The nanobody covered a patch of helix and adjoining loop on peptide deformylase from Hyphomicrobiales, a surface mixing charged side chains with small alanines and glycines. All structures and binding effects described here were predicted by computer, and none was measured at the bench.

Target sequence: MELHYLTPQIRTATKNGKAARKVLGEDLARSFHSLIADMRGAMFLGEVPGKPIVQETGGTIWLNYPLGVSAVLEVEPIGAGDVDGNNWPNVHRVKILRILNNGAVLA

Starting nanobody, numbered sequentially rather than by an antibody scheme: QVQLVESGGGLVRTGGSLRLSCAASGSTSGIVATKWYRQAPGLQREWIATIFSNGNTYYASSVEGRFTGSRENEETVYLYLNNLEPEDTAVYYCEVFIRSHDRFYWGQGTQVTVSS

The predicted pose of the binder on its target:
Amino acid sequence: MELHYLTPQIRTATKNGKAARKVLGEDLARSFHSLIADMRGAMFLGEVPGKPIVQETGGTIWLNYPLGVSAVLEVEPIGAGDVDGNNWPNVHRVKILRILNNGAVLA
Amino acid sequence: QVQLVESGGGLVRTGGSLRLSCAASGSTSGIVATKWYRQAPGLQREWIATIFSNGNTYYASSVEGRFTGSRENEETVYLYLNNLEPEDTAVYYCEVFIRSHDRFYWGQGTQVTVSS
Repeated sequence: MELHYLTPQIRTATKNGKAARKVLGEDLARSFHSLIADMRGAMFLGEVPGKPIVQETGGTIWLNYPLGVSAVLEVEPIGAGDVDGNNWPNVHRVKILRILNNGAVLA
Repeated sequence: QVQLVESGGGLVRTGGSLRLSCAASGSTSGIVATKWYRQAPGLQREWIATIFSNGNTYYASSVEGRFTGSRENEETVYLYLNNLEPEDTAVYYCEVFIRSHDRFYWGQGTQVTVSS
């Protein structure tokens, strides 16, 4: 699946294992890259293993993928038209937004 | 409804090689990816490889270049462990997620022991 990135920081963490370990630590970086591998290899977002929490505000939707006990990866599904709670599994593109731990942005 | 069985572990010397297998059985429709993890004594379970149904593979940096995954079919994958080191000693597990079941499935694990 095609990946886009919100910031240079999250892009670097996605593409560089050493950079990710520096910012996230070993365990969280490993979980993050496992999830990134899933997103790269899946054809549709619905094929990505896991149980993301769907967030919606003002008709905008994003997904929180668990990365461990208290960390999440925030992801925006990108579709040809409007994306909602029913059709997000069918998208072919995602934007990697940020990693949060207990609500604090790590990258 | 799904059973995973890892096999192929054993005792090898440093520099040795092993082939692990992960065989899924039961209601296996909808497996998109099989993931390999390992757990050494006293450590947390560590992701090491992902093998997609289309044959694409991804590796943790700790094993990239030494370990190679391949898919035989929808139910069976292999993990080739090369240039083994004592720090590769662990129980190796495979995992799948099936969305229609909303569930992760794991195998019992296979022990890999690397002696100096």

At the outset, the binder's K35, W47 and CDR2 lay against the target helix bearing S34, A37, D38 and G41, while CDR3 met the target stretch from G46 to K51. Each trial mutated the baseline, the best design up to that point.

Trial 1 made V32->H in CDR1 and T57->K in CDR2, and ranked higher. Histidine lay against target E47 as valine had, and position 57 made no lasting contact in either form. The binder's N54 and N56 gained hydrogen bonds to the target's G41 backbone. A polar ring may suit an acidic neighbour better than valine does, but neither mutation was tested alone. Both entered the baseline.

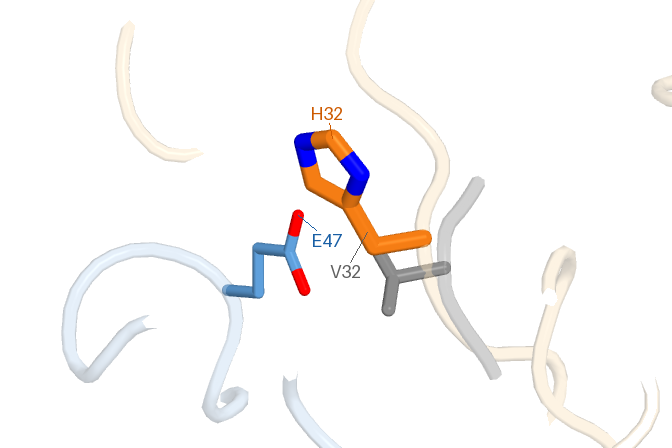
V32->H beside target E47, with the old side chain gray, the new one orange and target residues blue. Dashes in these pictures mark polar contacts in a single prediction; the text counts only contacts that most of the models share.

Trial 2 paired T50->L with Y58->K in CDR2 and was predicted to diminish binding sharply. No reliable complex emerged. Threonine had grazed target D38, and tyrosine had covered target A37, R40 and G41. Leucine may have crowded the acid, or lysine may have been repelled by R40.

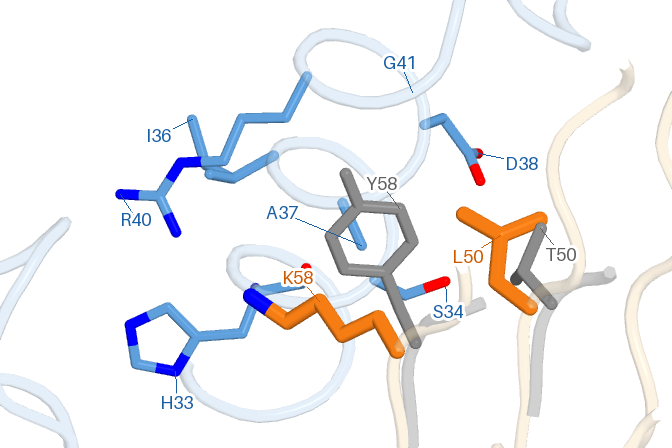
Y58->K and T50->L laid onto the earlier pose, along the target helix from H33 to G41.

Trial 3, Y58->F with F104->L in CDR3, ranked far lower, and the binder could not be placed with confidence. Position 58 lost only a hydroxyl, while position 104 lost the ring that had rested on target P49, G50 and K51. Either loss could have been responsible.

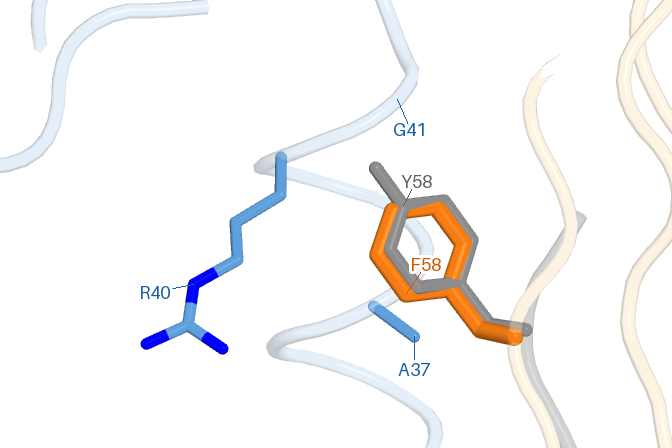
Y58->F with target A37, R40 and G41.

In trial 4, the CDR3 mutations F97->R and F104->S were far inferior by the score and left the binding mode uncertain. Both phenylalanines had lain on target P49, G50 and K51. Proline and glycine offer a surface suited to flat rings, which serine would cover poorly, and arginine brought positive charge toward K51.

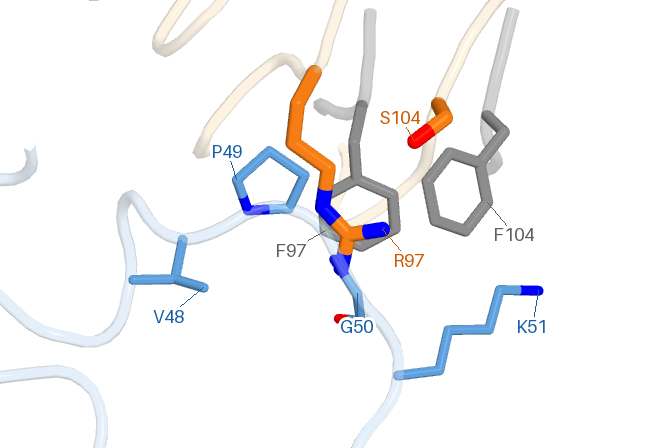
F97->R and F104->S laid onto the earlier pose, beside target V48, P49, G50 and K51.

Trial 5 introduced N56->K and F104->Y, which were predicted to boost binding greatly. Lysine stayed against target G41 but lost the hydrogen bond to its backbone. Tyrosine only brushed target P49, G50 and K51, where phenylalanine had sat closely. These lighter contacts did not explain the gain. Both mutations were carried forward.

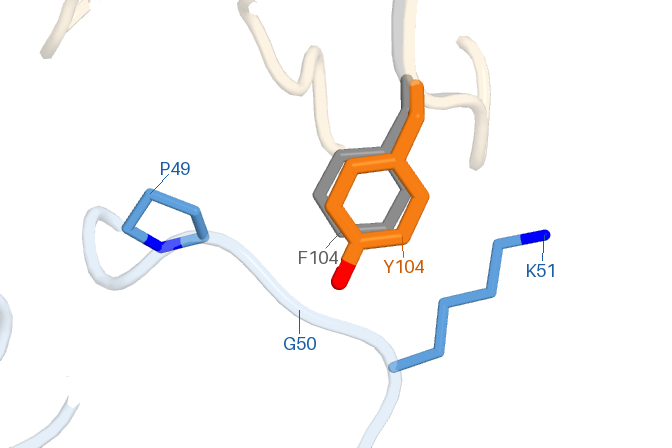
F104->Y with target P49, G50 and K51.

With R99->N and Y104->R in CDR3, trial 6 ranked much lower and gave no dependable structure. Binder R99 had hydrogen-bonded to the backbone of target G46, V48 and G50. Arginine can donate to several carbonyls at once, and asparagine was probably too short to do so. The new arginine at 104 also replaced a ring near target K51.

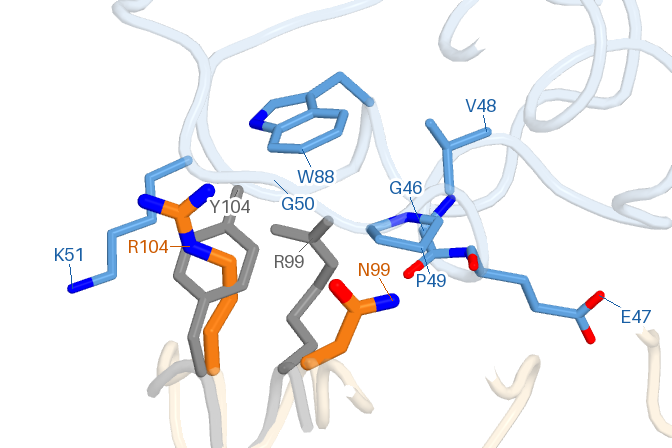
R99->N and Y104->R laid onto the earlier pose, with target G46 through K51 and W88.

Trial 7 tried Y58->V and Y104->V, a pair predicted to impair binding severely. The complex was too uncertain to interpret. Short, branched valines may have failed to reach target A37, R40 and G41 from position 58, or the target's P49 loop from position 104.

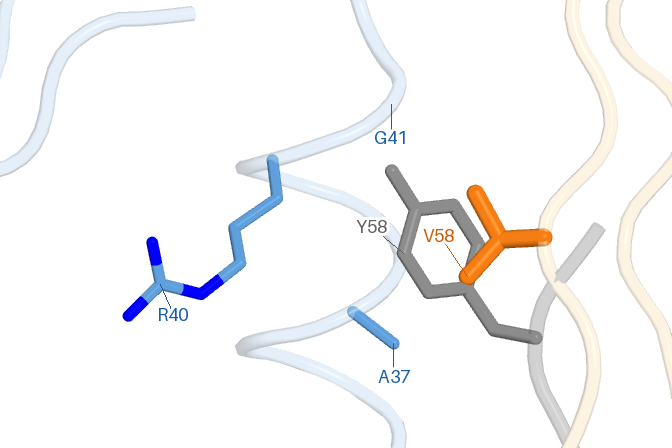
Y58->V with target A37, R40 and G41.

F52->W in CDR2 and Y104->P made up trial 8, which was much inferior by the score. Tryptophan kept phenylalanine's contacts with target D38, G41 and A42, but proline made no stable contact. Binder F97 came away from target G50 and K51, and binder K56 from target G41. New contacts, including a salt bridge from binder R99 to target E47, did not compensate. Proline may have distorted CDR3, though the bulkier tryptophan could also have contributed.

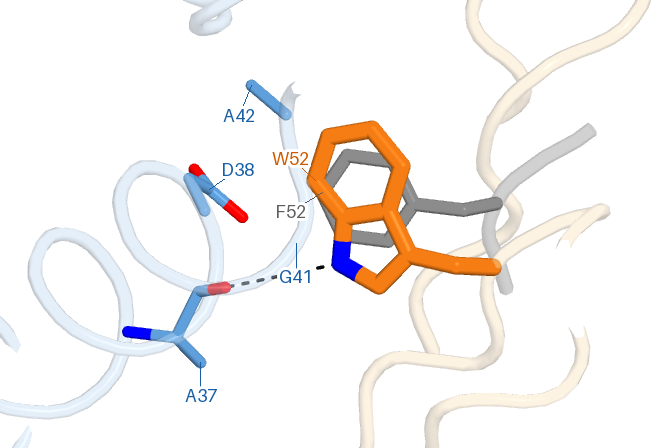
F52->W with target A37, D38, G41 and A42.

Trial 9 combined A33->S in CDR1 with R99->E and was predicted to diminish binding greatly. The nanobody adopted a different pose, with position 33 skimming target D38 instead of P49. Glutamate only grazed target P49 and K51, and arginine's backbone hydrogen bonds were gone, as expected for a carboxylate that cannot donate to carbonyls.

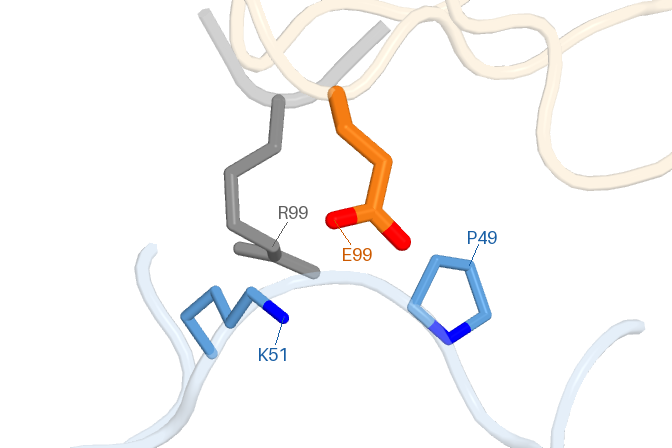
R99->E near target P49 and K51, with the old binder laid onto the new pose.

Trial 10 reverted K56->N and added Y58->M, and it was superior by the score. Asparagine recovered its hydrogen bond to the target's G41 backbone. Methionine kept tyrosine's contact with target A37 and G41 but not R40. Binder A33 settled onto target P49, and binder Q44 and T50 formed hydrogen bonds to target D27 and D38, respectively. Binder E46 lost its salt bridge to target R30. Flexible methionine may have let the helix seat differently, although the mutations were not separated. This became the baseline.

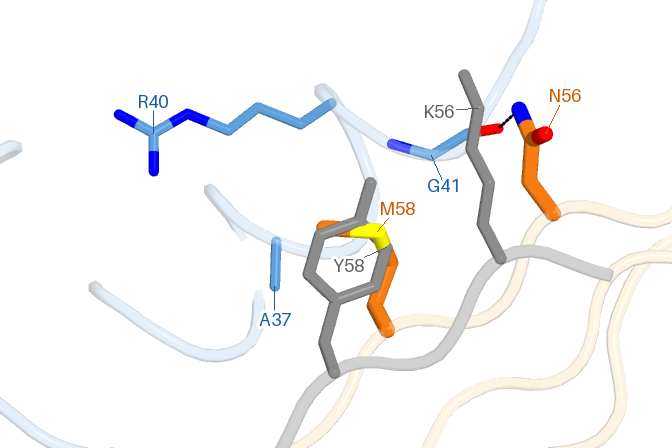
Y58->M and K56->N with target A37, R40 and G41.

The CDR2 mutations of trial 11, F52->L and N54->G, ranked far lower. Leucine retained target G41 and A42 but lost D38. Glycine gave up asparagine's hydrogen bond to target G41 and its contact with M43, bonding instead through its backbone to target E47. Binder D102 gained a backbone bond to target K51, while binder Q44 lost target D27. The smaller residues probably covered the helix end less well.

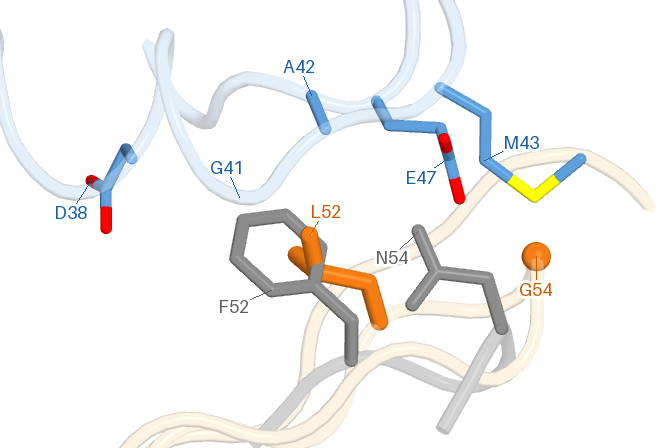
F52->L and N54->G with target D38, G41, A42, M43 and E47.

For trial 12, T50->F and R99->H were predicted to impair binding heavily, and no trustworthy pose was found. Phenylalanine could not replace threonine's hydrogen bond to target D38, and histidine likely lacked the reach to bridge the backbone of target G46, V48 and G50.

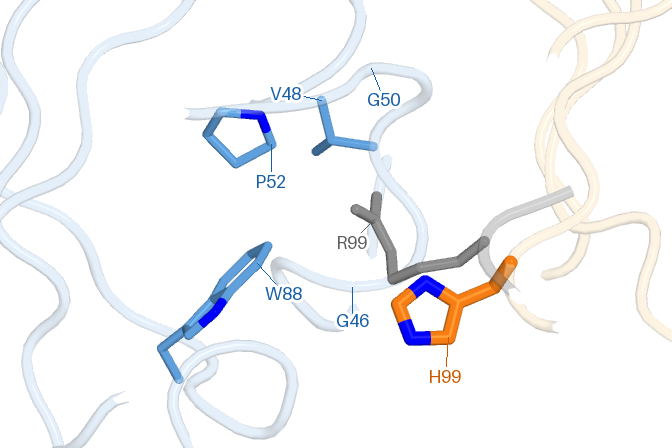
R99->H laid onto the earlier pose, with target G46, V48, G50, P52 and W88.

Trial 13 made T50->D and R99->L and was far inferior by the score, again without a credible complex. Aspartate put a negative charge where threonine had bonded to target D38, and leucine offered no side-chain donor to the target loop. Either might have been enough.

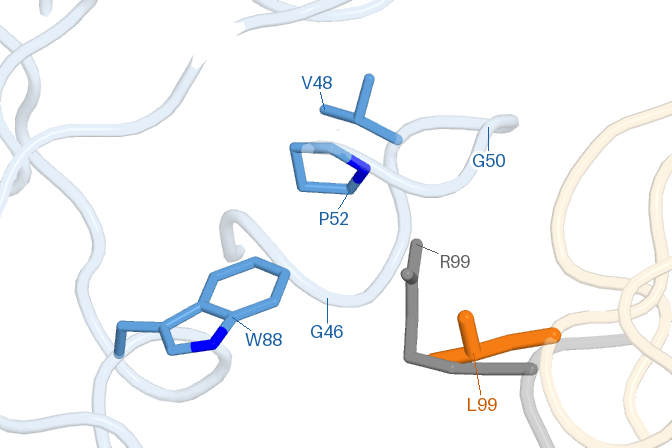
R99->L with target G46, V48, G50, P52 and W88.

Trial 14 brought F52->P together with D102->A in CDR3 and ranked much lower. Proline kept only target G41, losing D38 and A42, and alanine abandoned aspartate's salt bridge to target K51. The pose shifted, restoring binder E46's pairing with target R30 but breaking the contacts of binder A33, Q44 and T50. Weakening the hold on both helix and loop plausibly let the nanobody slide.

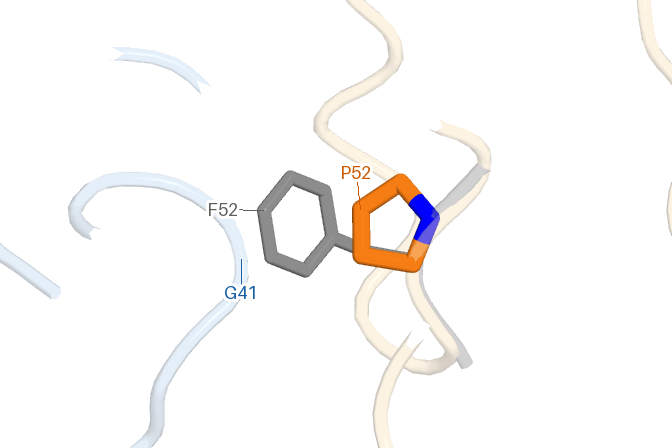
F52->P near target G41, with the old binder laid onto the new pose.

In trial 15, R99->I and D102->Y were predicted to diminish binding strongly, leaving the docking unresolved. Isoleucine could not supply arginine's bonds to the target backbone, and tyrosine lacked the charge that had paired with target K51. CDR3 probably lost its polar anchoring.

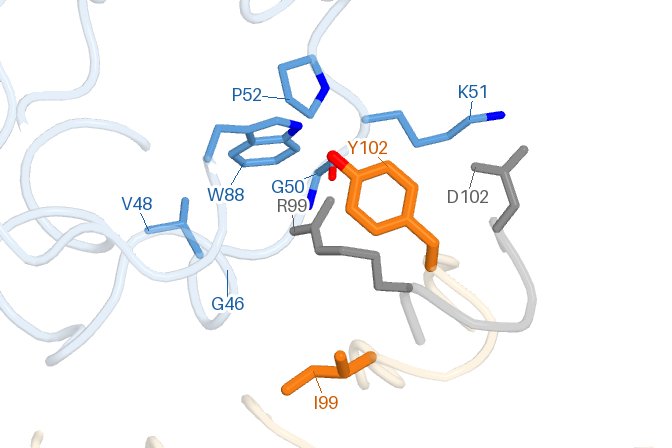
R99->I and D102->Y laid onto the earlier pose, with target G46, V48, G50, K51, P52 and W88.

Trial 16, H32->T with the reversion M58->Y, ranked far lower. Threonine stayed against target E47 and added a hydrogen bond to its backbone, while tyrosine regained target R40. Binder E46 and R99 picked up contact with target R30 and G46, respectively, and binder N54 lost target M43. The contacts gave no clear reason for so large a drop.

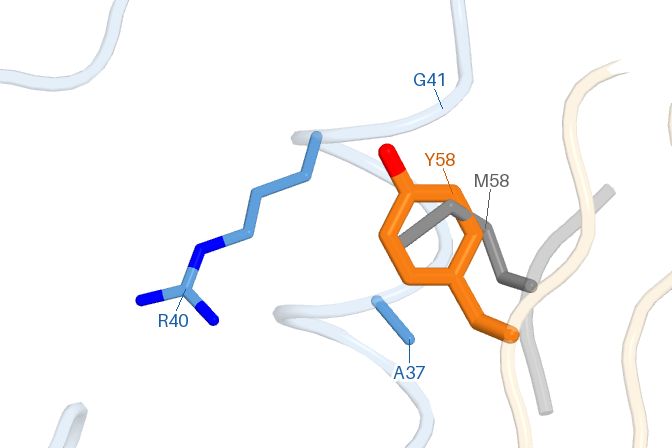
M58->Y with target A37, R40 and G41.

The best design was that of trial 10, carrying V32->H, T57->K, Y58->M and F104->Y. It ranked far higher than the start, and its interface was predicted with confidence.

Final sequence: QVQLVESGGGLVRTGGSLRLSCAASGSTSGIHATKWYRQAPGLQREWIATIFSNGNKMYASSVEGRFTGSRENEETVYLYLNNLEPEDTAVYYCEVFIRSHDRYYWGQGTQVTVSS

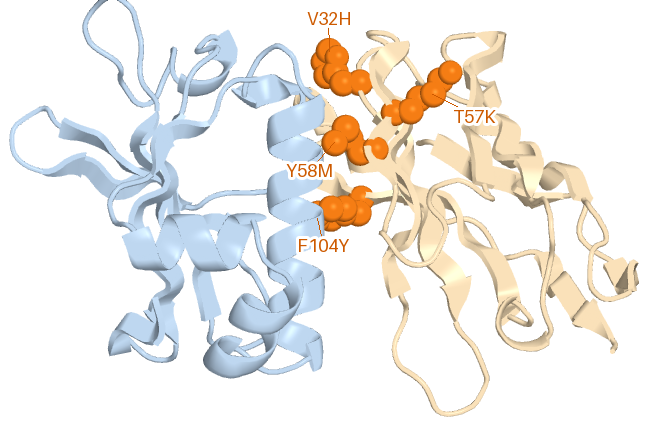
The final complex, with the target pale blue, the binder pale orange and side chains differing from the start as orange spheres.

Along the target helix, the predictions favored binder K35 and a small hydroxyl at 50 facing target D38, with nonpolar cover from binder W47, F52 and M58 over the target's S34 to A42 stretch. Binder asparagines at 54 and 56 bonded to the target's G41 backbone, though lysine was tolerated at 56. At the edges, binder H32 lay against target E47 and binder Q44 reached target D27.

On the target loop, they favored a long hydrogen-bond donor, binder R99, for the backbone of G46, V48 and G50. Aromatic rings at binder 97 and 104 suited target P49 to K51, and an acid at binder 102 paired with target K51. Every variant that replaced R99, F52 or T50, or removed the ring at 104, ranked far lower. These were the changes to avoid, although each came with a second mutation and none was judged alone.